A glutamate near the end of a target helix sits at the heart of this binding site, where it meets an arginine, an aspartate and a stretch of backbone from a nanobody (VHH). The target is an RNA polymerase sigma factor 70 region 4 type 2 domain-containing protein from Bacillota.

Target sequence: MIKMNEKKLNMFAKQEEYAALRNFIKIVESSGEGGMAASVKRAIDRELTRRQRQMVYMYYLEQMRMQDIADELGLSISSVSRTIKRGRRRLKSCLRYGGKALMDAMED

Starting nanobody: EVQLLESGGGEVQPGGSLRLSCAASGFFISIRHMSWYRQAPGKQREWVSTIYDDGSIKYAESVKGRFTISRDNAKNTLYLQMSSLRAEDTAVYYCAKIRLSSAGWPNAEPDYWGQGTLVTVKP

Computed backbone of the complex, before any changes:
Amino acid sequence: MIKMNEKKLNMFAKQEEYAALRNFIKIVESSGEGGMAASVKRAIDRELTRRQRQMVYMYYLEQMRMQDIADELGLSISSVSRTIKRGRRRLKSCLRYGGKALMDAMED
Amino acid sequence: EVQLLESGGGEVQPGGSLRLSCAASGFFISIRHMSWYRQAPGKQREWVSTIYDDGSIKYAESVKGRFTISRDNAKNTLYLQMSSLRAEDTAVYYCAKIRLSSAGWPNAEPDYWGQGTLVTVKP
């Protein structure tokens, strides 16, 4: 019987997606300079704009509310929300094409 | 919780070198402006250097060419390499996290400080 990755993704609640992306970034940022984690980190730096990476890290790693991010950066909450949405999409792409193998290897 | 822990201070001869470290937790230095400040006995705390979230760097005139700020994002650690030390560099050195919206240079206000590490340059 083949386990379909598609079903796992379809069962994601918003809270589970948040936790998965947070864990992905934590693993990437806690790893050393070599190996698969470094390659994934370079891909994140390439795929996300500096502002997207900044807000995604504030939102997922530092667990800041969007209003608190807006206040700290001097931006509107709608600007923060849009930037995080775009960054999330690109981060999910990084997870899909390389980061999933890394996370699976780290869970054992 | 945000924590900043400085280390690497000590006594050194004039012309000598020291490397200060600041281990950060509770936030990521790679997405913040990080600064070194110092306070000599009986004086106000003064700005030394800043590394910005985009990696750009600025120094106070009094330390240009002698001090180098850097960071290791993987270790979440800020550094200050000090060389050609002089008696006037004697101070407690503080690591500081700067609020991102505090764009006013050089008057950006730290929102968190470390406990400091003492550097003494012998006369």

Residues are numbered sequentially along each chain, not by an antibody scheme, and that glutamate is E72. In the binder's first loop, CDR1, R32 forms salt bridges with target E72 and E62, F28 rests on L61, and I31 lies against Q54, Y57 and M58. In CDR2, D53 pairs with target R50 and hydrogen bonds to Q54. In CDR3, L100 and S101 hydrogen bond to E72 and lean on target L73, while D111 brings a like charge close to E72.

Every structure here, and every gain, loss or lack of effect, is estimated by computation rather than measured. Each round makes a change to the current lead, the best design up to that point.

## Round 1: R99K

What happens when lysine replaces arginine in CDR3? R99K is predicted to be beneficial. Binder R99 only grazes target E72, whereas K99 lies against it and hydrogen bonds to the backbone of target D71. Binder R32 and L100 also gain contacts with target M58 and Q54, respectively. The charge is unchanged, so the shorter, slimmer lysine probably fits better. R99K is carried forward in the current lead.

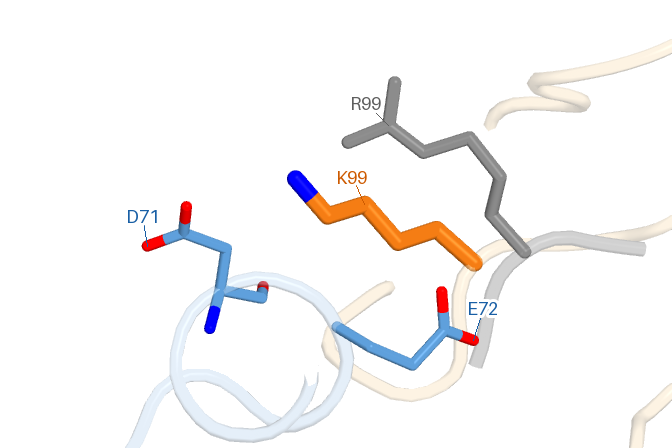
R99K beside target D71 and E72, with the old side chain in gray, the new one in orange and target residues in blue. These views use one predicted model apiece and draw its polar contacts as dashes; a bond that most other predictions lack is treated as absent in the text.

## Round 2: Y52W

Would a larger aromatic ring suit CDR2? The prediction for Y52W is deleterious. Neither residue makes a lasting contact with the target. Elsewhere, binder L100 reaches target M58 and K99 stops packing against target E72, so the cost may be indirect.

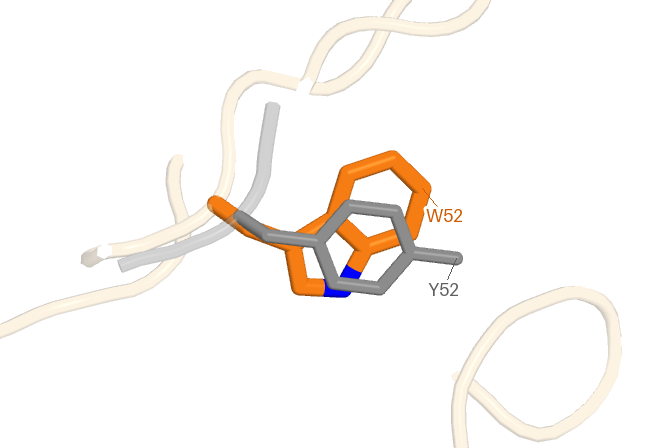
Y52W, with no target residue near enough to be drawn.

## Round 3: S101N

Can asparagine do more than serine in CDR3? S101N is predicted to be deleterious. Binder N101 keeps serine's backbone hydrogen bond with target E72 and its contact with L73, adding a bond to the D71 backbone and packing against E72. However, binder K99 loses its own packing there, and R32 leaves target M58. The amide may be gaining contacts at its neighbors' expense.

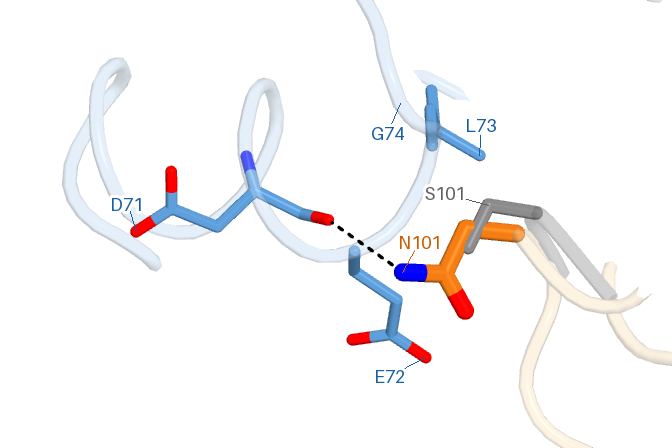
S101N alongside target D71, E72, L73 and G74.

## Round 4: D53Q

How does glutamine fare in place of a CDR2 aspartate? D53Q is predicted to be strongly deleterious. Binder D53 hydrogen bonds to target Q54 in the current lead, but the variant cannot be placed on the target with confidence. Glutamine is longer and uncharged, which plausibly spoils that bond and removes the attraction to nearby target R50.

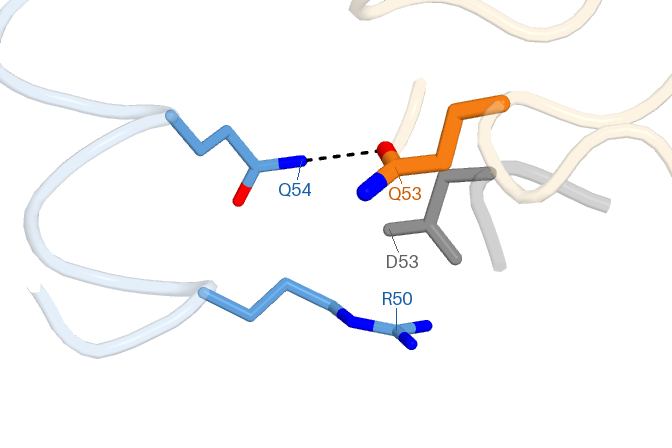
D53Q with target R50 and Q54.

## Round 5: K99L

Could a hydrophobic side chain stand in for the new lysine? K99L comes out as deleterious in the prediction. Leucine has no amino group to offer the backbone of target D71, and it makes no steady target contact at all. Binder L100 gains target M58 but loses its backbone hydrogen bond to E72, while R32 and S101 slip from target M58 and L73. Hydrophobic bulk seems a poor substitute here.

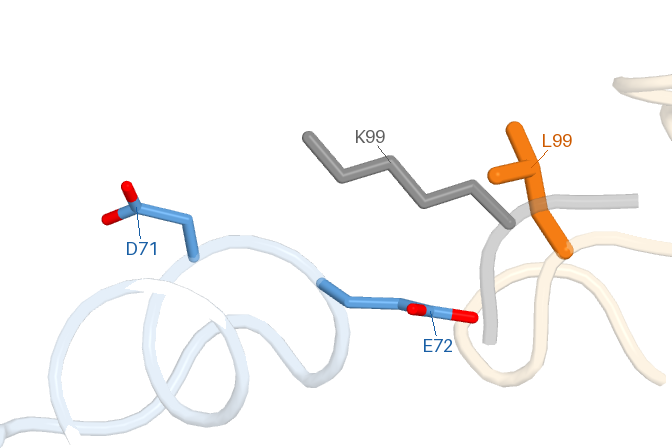
K99L next to target D71 and E72.

## Round 6: I98K

What about a second lysine, right beside the first? I98K is predicted to be neutral, and the current lead stays as it is. Both isoleucine and lysine merely brush target E72. An opposite charge in the neighborhood apparently adds little when it forms no steady interaction.

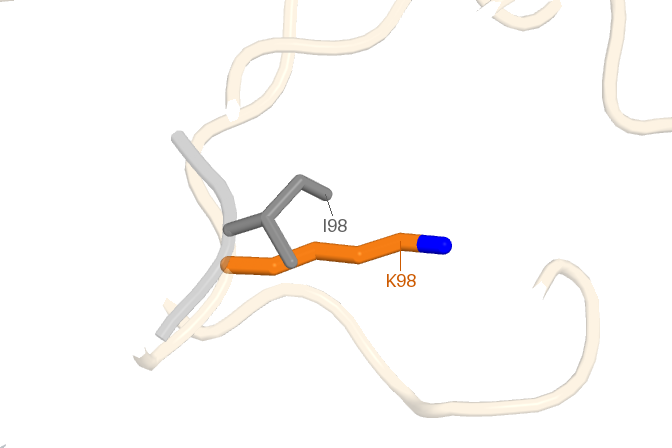
I98K, with no target residue close enough to appear.

## Round 7: F27H

Can histidine replace a CDR1 phenylalanine at the edge of the interface? A strongly deleterious effect is predicted for F27H. Binder F27 makes only glancing contact with target E62, yet the variant has no reliable modelled position on the target. The contacts do not explain this, although phenylalanine may help CDR1 hold its shape.

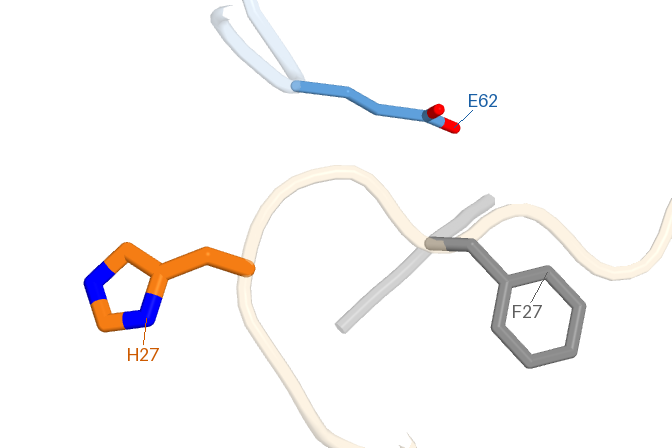
F27H near target E62, with the variant laid onto the earlier design's pose.

## Round 8: K99A

What if the lysine at binder position 99 is cut back to a methyl group? K99A is predicted to be deleterious. The bond to target D71 and the packing against E72 disappear, as do the R32 and L100 contacts gained in round 1. With arginine, leucine and alanine all behind lysine, this position seems to favor a slender chain ending in an amino group.

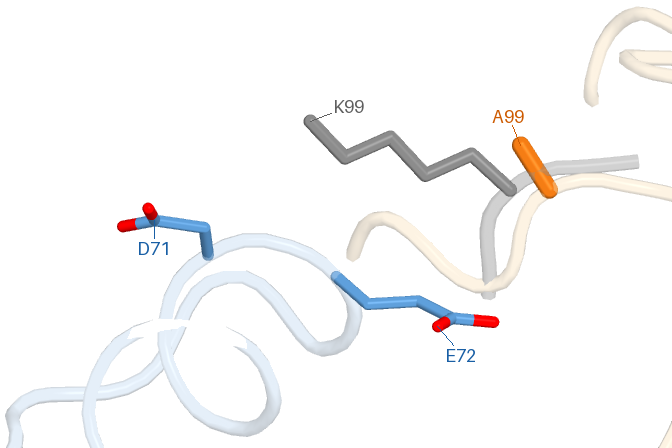
K99A with target D71 and E72.

## Round 9: L100A

Does the same trimming matter one position along? The predicted effect of L100A is neutral, and it is not adopted. Binder L100 lies against target Q54, E72 and L73. Alanine packs only against L73, and binder S101 loses its contact there, but a backbone hydrogen bond to E72 remains. The main chain may matter more here than leucine's bulk.

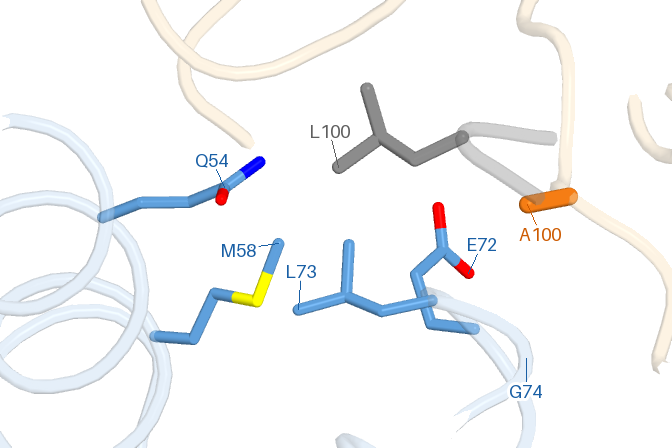
L100A among target Q54, M58, E72, L73 and G74.

## Round 10: R32N

Will a small, neutral amide serve in place of the CDR1 arginine? R32N is predicted to be strongly deleterious. Binder R32 forms salt bridges with target E62 and E72 while resting on M58, and with asparagine no convincing complex emerges. Asparagine has no charge and probably lacks the reach to join the two glutamates.

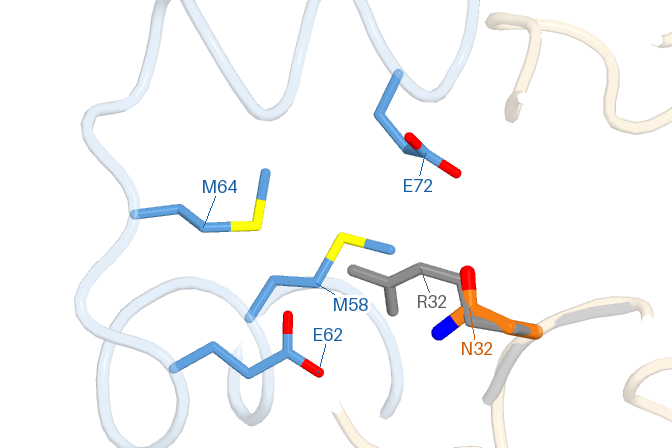
R32N laid onto the earlier design's pose, with target M58, E62, M64 and E72.

## Round 11: L100Y

How does an aromatic ring do at binder position 100? For L100Y, the prediction is strongly deleterious. Leucine fits against target Q54, E72 and L73, whereas the tyrosine variant finds no trustworthy binding arrangement. Since alanine is tolerated, a reasonable inference is that this spot has too little room for a large, rigid ring.

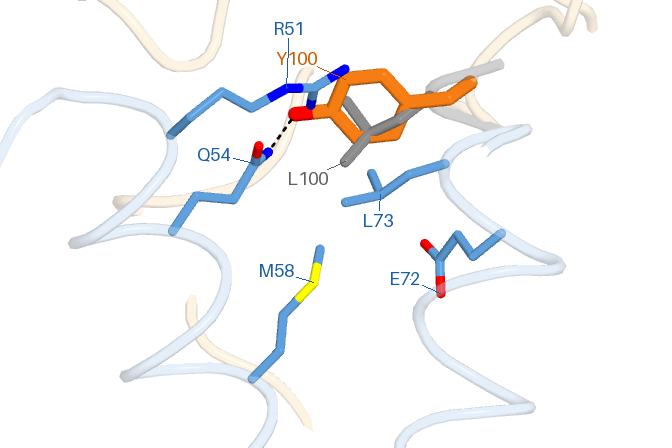
L100Y among target R51, Q54, M58, E72 and L73.

## Round 12: R32K

Is lysine interchangeable with arginine at binder position 32? R32K is predicted to be strongly deleterious. The positive charge remains, but the variant's placement on the target becomes uncertain. Arginine's broad guanidinium group can donate hydrogen bonds in several directions, which may let it engage target E62 and E72 together as neither lysine nor asparagine can.

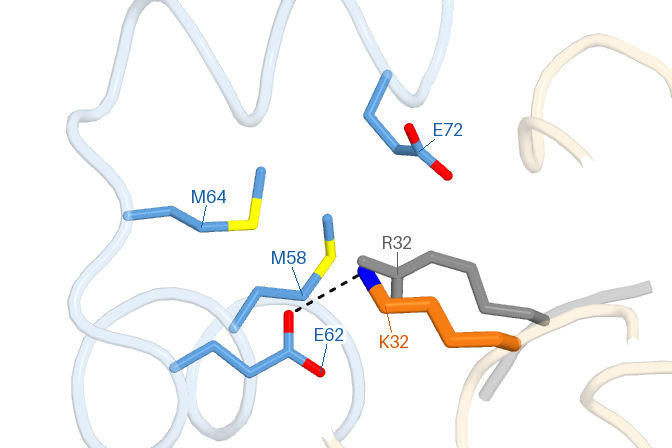
R32K facing target M58, E62, M64 and E72.

## Round 13: S101Y

What does tyrosine bring to binder position 101? S101Y has a deleterious predicted effect. Y101 touches target G74 as well as L73, but serine's backbone hydrogen bond with E72 is gone, and binder L100 no longer packs against that glutamate. Both larger residues tried here fare worse, suggesting that a small one lets the loop sit better.

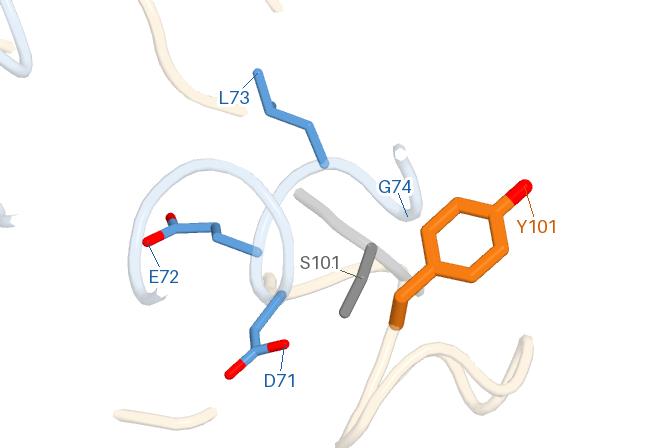
S101Y with target D71, E72, L73 and G74, the old binder laid onto the new pose.

## Round 14: I31S

Could a small polar residue take over from the CDR1 isoleucine? I31S is predicted to be strongly deleterious. In the current lead, binder I31 packs against target Q54 and makes a backbone hydrogen bond to it. The serine variant yields no dependable model of the complex. Serine offers the same backbone, so the missing hydrophobic bulk is the likelier cause.

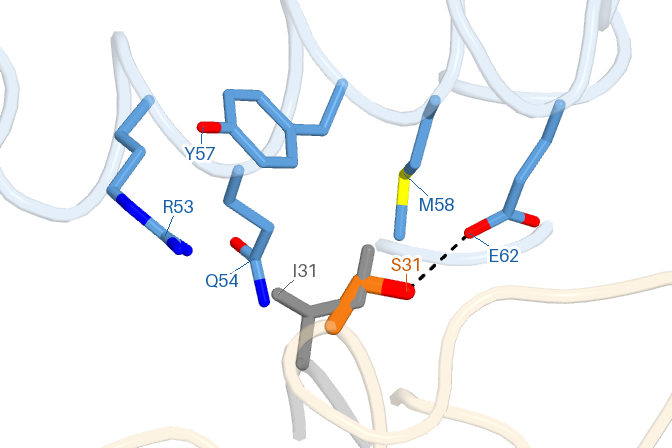
Binder I31S near target R53, Q54, Y57, M58 and E62.

## Round 15: S30G

What follows from removing a CDR1 side chain altogether? S30G is predicted to be strongly beneficial, and it joins R99K in the current lead. Binder S30 has no steady target contact, and G30 only skims target R53.

The larger differences lie elsewhere. Binder F28 gains packing against target E29 and Y57, and framework A74 meets the target's own S30. In exchange, F28 and R32 stop packing against target E62 and M58, respectively, and S101 loses its backbone bond with target E72. Glycine allows backbone angles that other residues resist, so it may let CDR1 settle into a better fit.

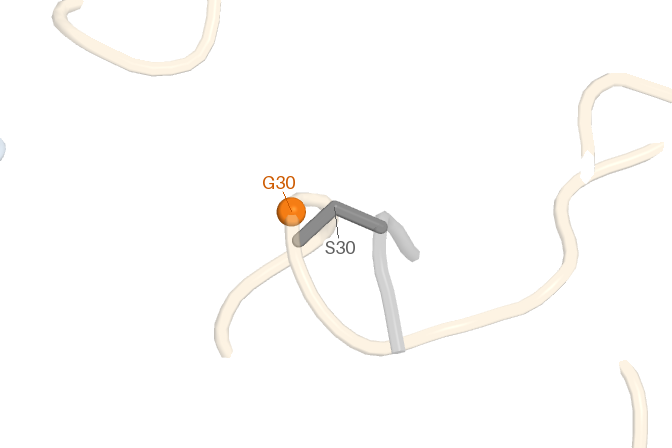
Binder S30G, with no target residue near enough to be shown.

## Round 16: F28Y

Does a hydroxyl group suit the ring of binder F28? The prediction is that F28Y is deleterious. Tyrosine retains the contact with target L61 and the backbone hydrogen bond to E62, but loses E29 and Y57. The hydroxyl may crowd this patch or be costly to bury without a partner.

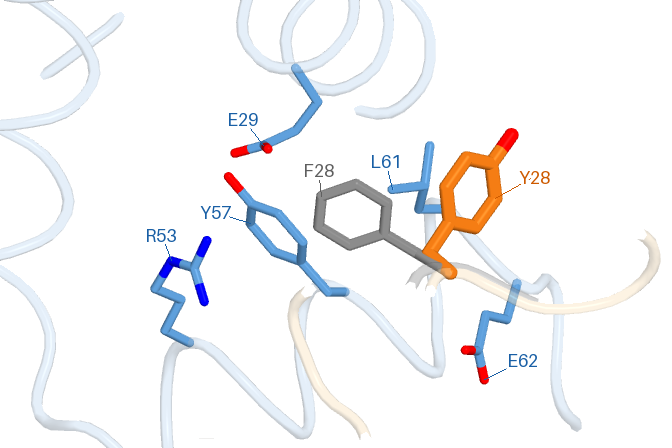
F28Y among target E29, R53, Y57, L61 and E62.

## Round 17: Y52W with G30

How does tryptophan at binder position 52 behave now that CDR1 carries G30? This time Y52W is predicted to be neutral, and it is not kept. Again neither ring steadily touches the target, though binder I31 loses its packing against target Q54. The contacts leave the contrast with round 2 unexplained, but a change's effect can evidently depend on the rest of the design.

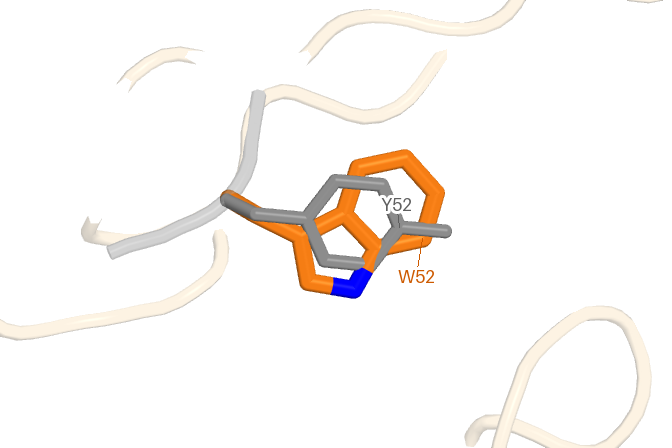
Y52W, with no target residue within drawing range.

## What this target wants

The best design overall is R99K/S30G, a combination predicted to be strongly beneficial relative to the start, with a confidently modelled interface.

Final sequence: EVQLLESGGGEVQPGGSLRLSCAASGFFIGIRHMSWYRQAPGKQREWVSTIYDDGSIKYAESVKGRFTISRDNAKNTLYLQMSSLRAEDTAVYYCAKIKLSSAGWPNAEPDYWGQGTLVTVKP

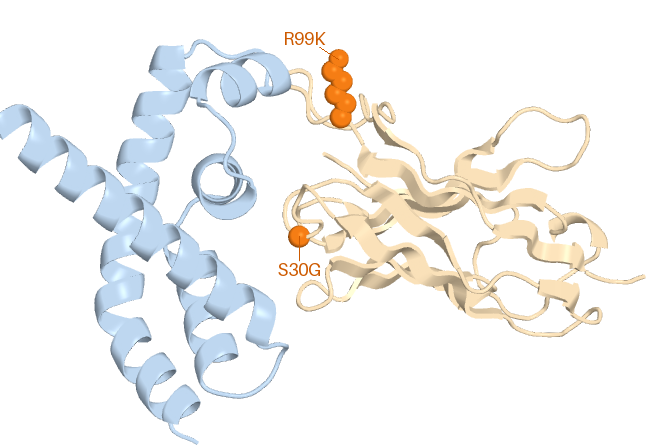
The whole final complex, with the target in pale blue, the binder in pale orange and the R99K/S30G changes as orange spheres.

The predictions favor a binder anchored by CDR1. They call for arginine at 32 to span target E62 and E72, hydrophobic isoleucine at 31 against target Q54, Y57 and M58, and phenylalanine at 28 against target E29, Y57 and L61. Glycine at 30 and phenylalanine at 27 are preferred despite scant direct contact, perhaps for the shape they give the loop. In CDR2, the short, acidic D53 suits target R50 and Q54, with binder D54 also resting against R50.

In CDR3, the predictions favor modest side chains at 100 and 101. In the final model, L100 lies against target Q54, M58, E72 and L73, and the backbone pairing now runs between binder S102 and target L73. Lysine is the best residue tried at 99, although its earlier contacts are not evident in that final model.

The changes to avoid, by these predictions, are above all replacing R32, even with lysine, along with F27H, I31S, D53Q and L100Y. Enlarging S101, adding a hydroxyl to F28 or putting leucine or alanine at 99 carries a lesser but clear predicted cost, and tryptophan at 52 offers no computed gain.